Student: How does a small helical binder grip a surface where nonpolar side chains lie among charged and hydroxyl groups? Covering carbon can pay off, but a polar group stripped of water needs a new partner. The target is an aspartate/glutamate racemase family protein from Bacillota.

Target sequence: MTYELGVIGGMGPLATNVFYQYLIDHTVAHSDQDHINTILLSHASMPDRTASILSGNTEALLRAMQSDFALLNPLGLKAIAIPCNTSHYFYDTLTSFTDTPIINMVEETIRTCAAQGEKKVAVLATAGTLRSGVYAQYADRYGITCTDIAEDDAAKVMDIIYAVKRENRRDFPALLEMIDRYSRSARVILACTELSCIPIGKRNAVDALKVLGTEAIRKCRGDVKL

Starting minibinder: GSEIIDWIFKEVYELAKTEERKKEVLELLEEAKKINIKEPYDKSKNPILKGAVKEMGYIIKSGSATSEELYKMLKNMVKEFKKLAQ

In silico complex, binder last:
Amino acid sequence: MTYELGVIGGMGPLATNVFYQYLIDHTVAHSDQDHINTILLSHASMPDRTASILSGNTEALLRAMQSDFALLNPLGLKAIAIPCNTSHYFYDTLTSFTDTPIINMVEETIRTCAAQGEKKVAVLATAGTLRSGVYAQYADRYGITCTDIAEDDAAKVMDIIYAVKRENRRDFPALLEMIDRYSRSARVILACTELSCIPIGKRNAVDALKVLGTEAIRKCRGDVKL
Amino acid sequence: GSEIIDWIFKEVYELAKTEERKKEVLELLEEAKKINIKEPYDKSKNPILKGAVKEMGYIIKSGSATSEELYKMLKNMVKEFKKLAQ
Repeated sequence: MTYELGVIGGMGPLATNVFYQYLIDHTVAHSDQDHINTILLSHASMPDRTASILSGNTEALLRAMQSDFALLNPLGLKAIAIPCNTSHYFYDTLTSFTDTPIINMVEETIRTCAAQGEKKVAVLATAGTLRSGVYAQYADRYGITCTDIAEDDAAKVMDIIYAVKRENRRDFPALLEMIDRYSRSARVILACTELSCIPIGKRNAVDALKVLGTEAIRKCRGDVKL
Repeated sequence: GSEIIDWIFKEVYELAKTEERKKEVLELLEEAKKINIKEPYDKSKNPILKGAVKEMGYIIKSGSATSEELYKMLKNMVKEFKKLAQ
């Protein structure tokens, strides 16, 4: 009864830390006691999500996630957040592991774009996330077209994501240039939590990690400090 | 380029934990040679499929996948390019 939010994180650990900082920065709070009672699992040893999807060998990943739900289930949480876009390929299976609401990061991101009147999105993600079809499915349901990402740009996105994972670096001017270029014709979605670790200034991209954090605060407190 | 395919086969072979799995990788290599896998890879306009091959390279370098996962990814890669080769 004490905890309100469960976080299944560690995919990657830097992105999970950025997610938690977002919760702190955007909760309406005048004292420590106004912040969300959070249990955060940094499950860094979680099997590789892309390797699981591309191999079809998903059992080890799903068992590891099921063990996290087993830890969280007795706590009477209001919500569970999973700061990892690729993991939402398994969303329906994951909901079978718990009676606690799991925030669907991908659907909430697309719903945010739809509420803003967007008809086209440019999804910046790993090849694994794109191949899973998880963003395309929700975009289609909301009447939103996913625009093509040029091959060289998609490769740069992957280079950036894996550099963030390897080096914990957060300064990537190439991402900023890409956001500027694609924003001329579509709403850019930052659809990998490692991309969400990179400060983008006043650029008007939709950041899936921030969407997840906003919804987590809303479900636990109601009011969000924007 | 298509040179990543040669490197992937080599790495998956080296990482295989049993002689039986090494033999299976060599069988996949023979299948890939029969379809001239580099040609449908080089001609492919499918950025998602090409991106998946590149991401397999990152996964190998990082050591984040088991040898069983890598073999099945390689098998699936050959299957996909076999479809493109006809």

Tutor: That is the balance to watch as each substitution alters the binder. All structures here are predicted, and the verdicts on binding are computed from their interfaces, not measured.

Student: What comes of isoleucine 4 to valine, lysine 54 to isoleucine and lysine 72 to aspartate?

Tutor: This mutant ranks better and becomes the current lead. Ile54 keeps the lysine's contact with target Met158, though it gives up Ala155 and a salt bridge to Asp159. Asp72, like its predecessor, touches target Ser55 and hydrogen-bonds to Asn57, while position 4 makes no steady contact. Binder Ala52 also gains target Leu54, and binder Asn76 bonds to the target's Ser55 backbone. A nonpolar neighbor may suit Met158, but no substitution can take sole credit.

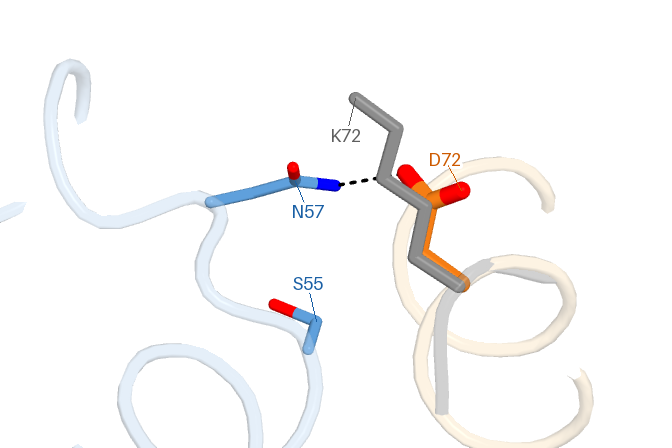
Lysine 72 to aspartate near target Ser55 and Asn57, with the old side chain gray, the new one orange and target residues blue. In every panel, a dashed line is a polar contact in that particular model; the discussion ignores those that don't recur across predictions.

Student: And glutamate 69 to arginine, methionine 73 to phenylalanine and glutamate 80 to threonine?

Tutor: Predicted affinity falls sharply, and no reliable binding arrangement emerges. In the lead, Glu69 touches target Ser55, Glu80 grazes Arg131, and Met73 nestles against Ala51, Leu54 and Ser55. A rigid ring may not fit where flexible methionine does.

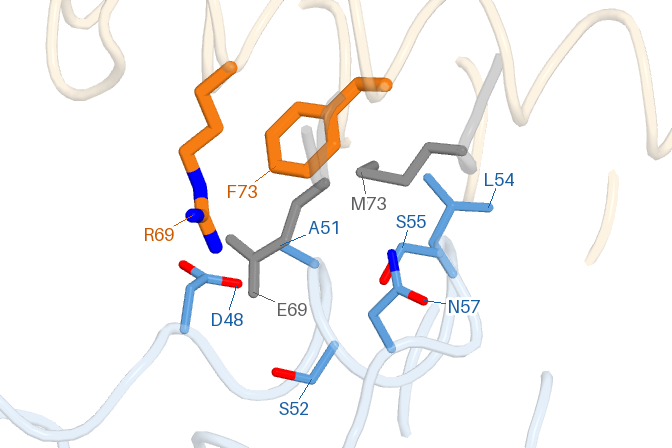
Methionine 73 to phenylalanine and glutamate 69 to arginine, near target Ala51, Leu54 and Ser55.

Student: How about isoleucine 48 to methionine, glutamate 55 to glycine and glutamate 68 to leucine?

Tutor: The mutant scores far below the lead and cannot be placed with confidence. Ile48 rests on target Arg131 and Glu68 only brushes Asn57, but Glu55 hydrogen-bonds to the target's Thr50 and Tyr162 and the backbone of Ala127 and Gly128. Glycine cannot supply that network, which is the likeliest cause.

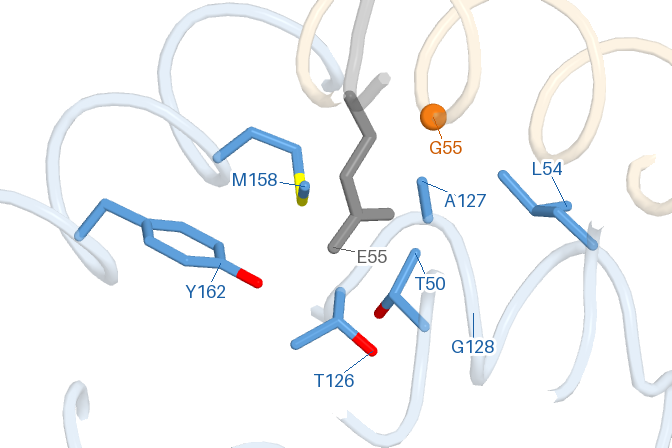
Glutamate 55 to glycine, with target Thr50, Ala127, Gly128 and Tyr162.

Student: What about glycine 51 to isoleucine, isoleucine 54 to tryptophan and aspartate 72 to threonine?

Tutor: It ranks much worse, with an uncertain pose. Gly51 and Ile54 both lie by target Met158, so enlarging them together may crowd it. Threonine might also fail to reproduce Asp72's bond to target Asn57.

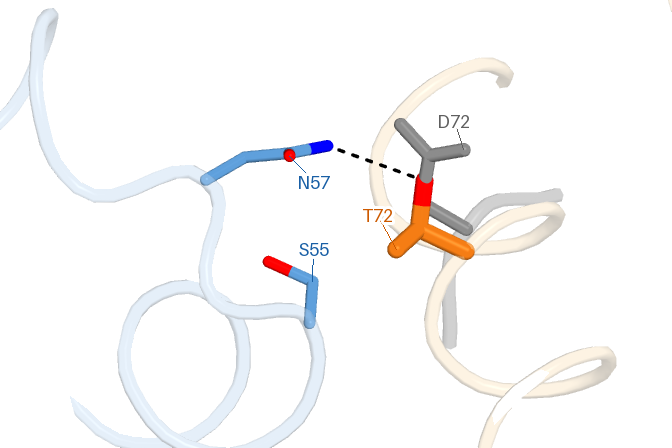
Aspartate 72 to threonine beside target Ser55 and Asn57.

Student: Suppose we take isoleucine 54 to lysine, tyrosine 58 to arginine and alanine 65 to glycine?

Tutor: Predicted affinity drops steeply, and the docking is unresolved. Ala65 hardly meets target Ala51, and Lys54 was tolerated in the starting design. Suspicion therefore falls on losing Tyr58, whose ring lies against target Met158 and Tyr162 while it hydrogen-bonds to Asp159.

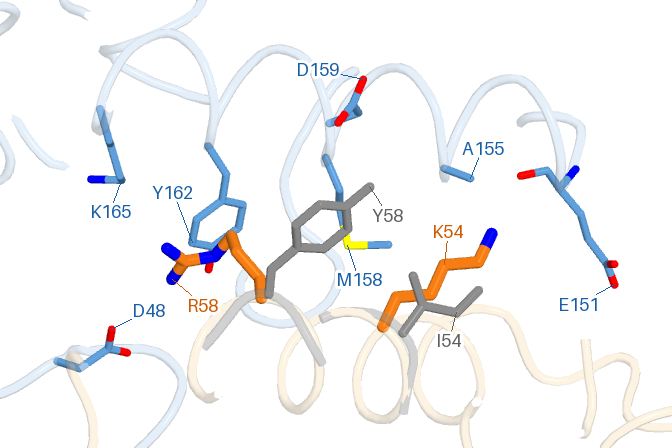
Tyrosine 58 to arginine and isoleucine 54 to lysine, overlaid on the earlier design's pose, near target Met158, Asp159 and Tyr162.

Student: And serine 2 to alanine with proline 47 to lysine?

Tutor: That scores far below the lead. Position 2 has no steady target contact either way. Pro47 skims target Glu151, Lys47 skims Asp148 as well, and binder Glu55 trades contact with target Thr126 for Ala127. These small shifts do not explain the drop.

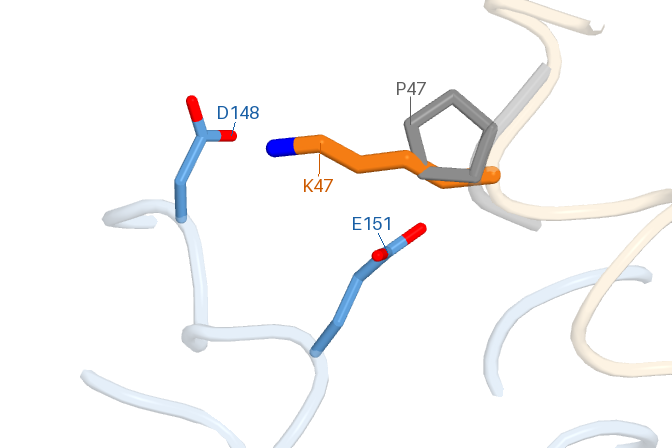
Proline 47 to lysine near target Asp148 and Glu151.

Student: What follows from glycine 51 to leucine and alanine 52 to serine?

Tutor: Predicted affinity rises, making this the current lead. Gly51 scarcely reached the target, whereas Leu51 packs against its Ala154, Ala155 and Met158. Binder Ser52 touches target Leu54 more lightly than alanine did, and binder Glu55 adds contact with Ala127. Leucine filling a nonpolar gap is the plausible reason, though serine's share is not isolated.

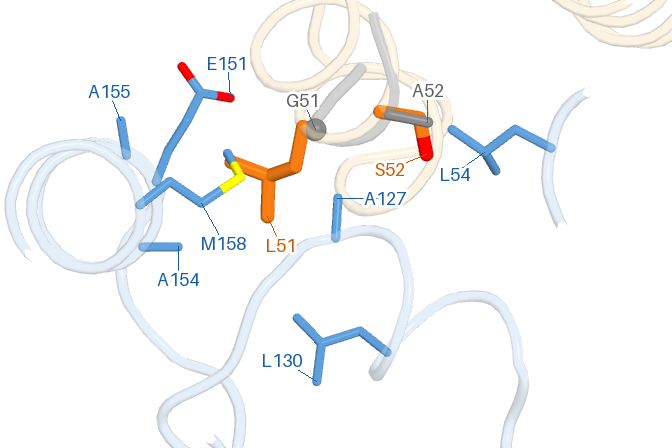
Glycine 51 to leucine and alanine 52 to serine, with target Leu54, Ala154, Ala155 and Met158.

Student: How about tryptophan 7 to phenylalanine with proline 47 to lysine?

Tutor: It ranks about level, so the lead stays. Neither ring at position 7 engages the target. Lys47 forms a salt bridge with target Asp148 where proline had no steady contact, but binder Ser44 loses its hydrogen bond to Glu151, perhaps cancelling the gain.

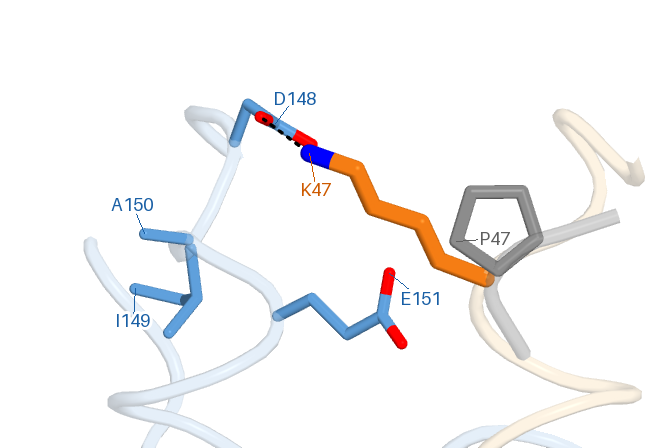
Proline 47 to lysine beside target Asp148 and Glu151.

Student: And proline 47 to lysine with lysine 83 to glutamate?

Tutor: Predicted affinity is essentially unchanged. Lys47 pairs with target Asp148, bonds to the Ile149 backbone and touches Glu151, while binder Ser44 again loses its bond. Position 83 stays clear of the target. Extra contacts need not improve a design.

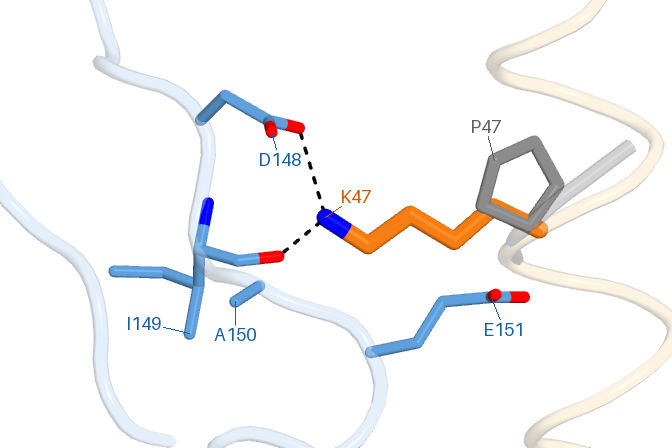
Proline 47 to lysine with target Asp148, Ile149 and Glu151.

Student: What of leucine 51 to methionine, glutamate 55 to isoleucine and aspartate 72 to asparagine?

Tutor: The mutant ranks far worse and finds no dependable pose. Methionine could plausibly cover Leu51's nonpolar patch, and asparagine could still bond to target Asn57. Isoleucine, however, offers nothing to the hydroxyls and backbone groups around Glu55, making it the main suspect.

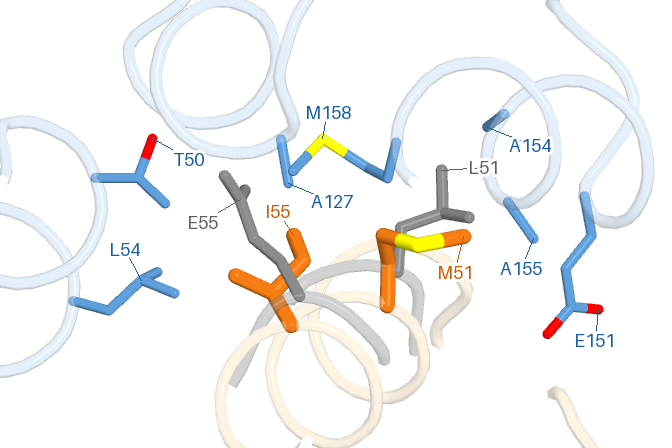
Glutamate 55 to isoleucine and leucine 51 to methionine, near target Thr50, Ala127 and Met158.

Student: And isoleucine 54 to valine, aspartate 72 to threonine and asparagine 76 to leucine?

Tutor: Predicted affinity plunges, leaving the binder's position in doubt. Leucine's side chain cannot make Asn76's hydrogen bonds to the backbone of target Leu54 and Ser55. Valine may also reach target Met158 less well, and threonine may disturb the bond to Asn57.

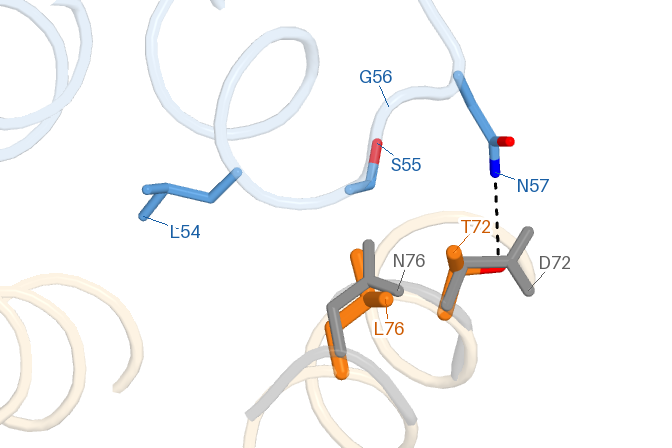
Aspartate 72 to threonine and asparagine 76 to leucine, along target Leu54, Ser55 and Asn57.

Student: What about glutamate 55 to histidine and serine 64 to tyrosine?

Tutor: It scores well below the lead, without a trustworthy pose. Histidine is polar, but its ring probably cannot match the reach and charge of Glu55's carboxylate. Tyrosine may also be too bulky where Ser64, in a loop, hydrogen-bonds to target Asp48.

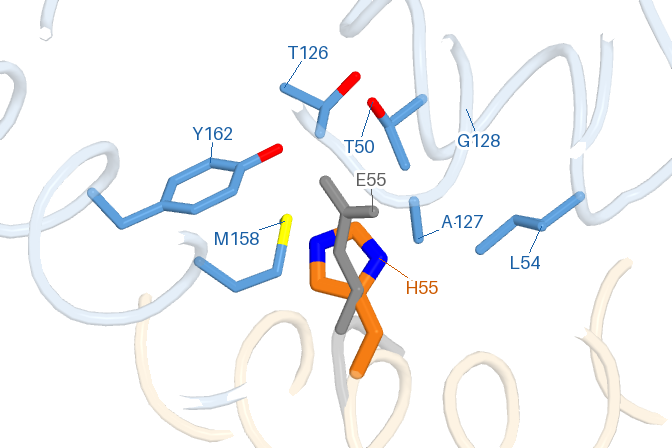
Glutamate 55 to histidine among target Thr50, Ala127, Gly128 and Tyr162.

Student: How does tyrosine 58 to asparagine with asparagine 76 to isoleucine fare?

Tutor: Much worse in the ranking. Asn58 still bonds to target Asp159 and touches Tyr162, but loses Met158. Ile76 touches target Ser55 without the former backbone bonds. Binder Ile59 gains target Tyr162, and binder Ser44 loses its bond to Glu151. The ring's packing, the amide's bonds or both seem to matter.

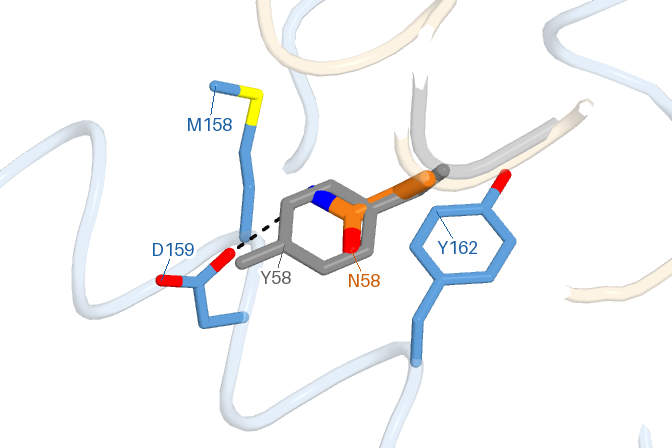
Tyrosine 58 to asparagine by target Met158, Asp159 and Tyr162.

Student: And leucine 51 to asparagine, glutamate 69 to alanine and glutamate 80 to glycine?

Tutor: Predicted affinity falls a long way. Asn51 retains target Met158 but not Ala154 or Ala155, consistent with that patch preferring hydrocarbon. Ala69 barely reaches target Ser55, Gly80 forfeits a salt bridge to Arg131, and Ser44's bond to Glu151 disappears, so the blame may be shared.

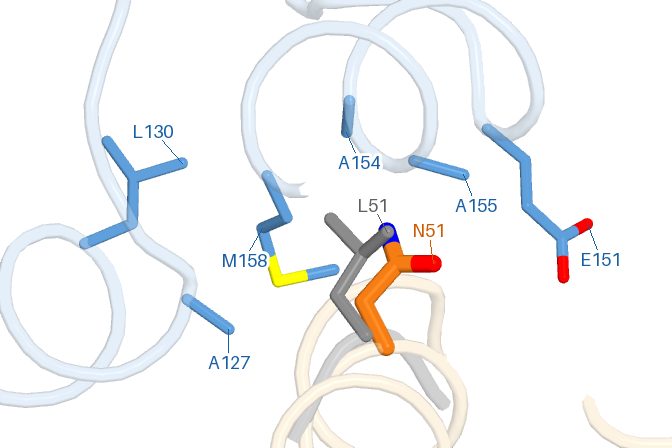
Leucine 51 to asparagine facing target Ala154, Ala155 and Met158.

Student: What about glutamate 68 to aspartate, glutamate 69 to threonine and tyrosine 71 to phenylalanine?

Tutor: It scores on a par with the lead, which stands. Asp68 drops a faint contact with target Asn57, Thr69 touches Ala51 instead of Ser55, and position 71 remains out of contact. This edge appears tolerant.

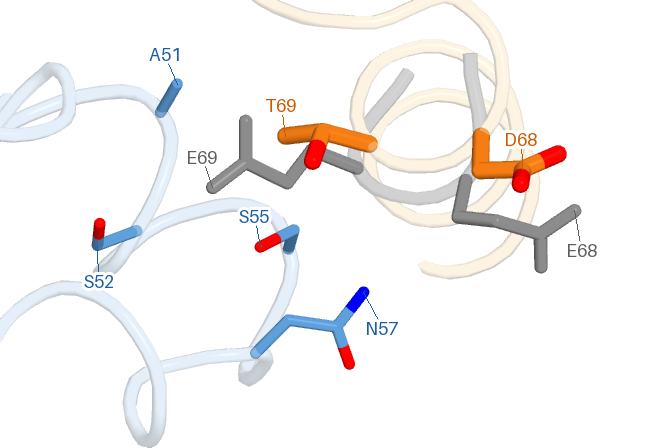
Glutamate 69 to threonine and glutamate 68 to aspartate, near target Ala51, Ser55 and Asn57.

Student: Which design comes out best?

Tutor: The lead carrying Val4, Leu51, Ser52, Ile54 and Asp72, which ranks far better than the start and has a confidently predicted interface.

Final sequence: GSEVIDWIFKEVYELAKTEERKKEVLELLEEAKKINIKEPYDKSKNPILKLSVIEMGYIIKSGSATSEELYDMLKNMVKEFKKLAQ

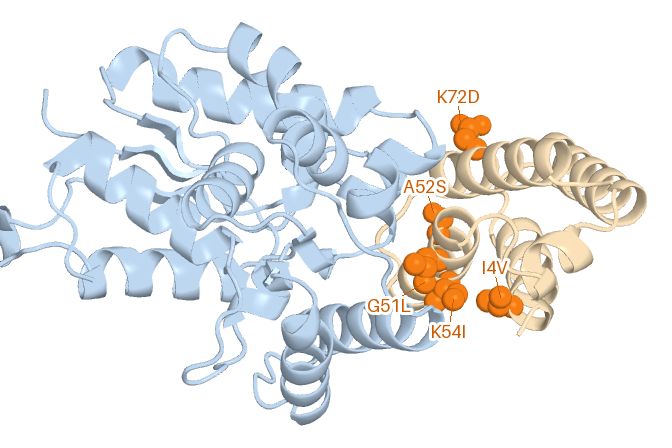
The final complex, with the target pale blue, the binder pale orange and side chains that differ from the start as orange spheres.

Student: So what does this target want?

Tutor: Most substitutions came in groups, so these are inferences. On the binder's fourth helix, the predictions favor nonpolar Leu51 and Ile54 around target Met158, Glu55's carboxylate among the target's hydroxyls and backbone groups, and Tyr58 for both packing and a bond to Asp159. On the fifth, they favor flexible Met73 against target Ala51 and Leu54, Asp72 bonding to Asn57, and Asn76's amide meeting the backbone, with Glu80 paired to Arg131.

They argue against replacing binder Glu55 or Tyr58, putting a polar group at 51 or a hydrocarbon at 76, and adding bulky rings at 54, 64 or 73. An extra salt bridge from position 47 brings no predicted gain.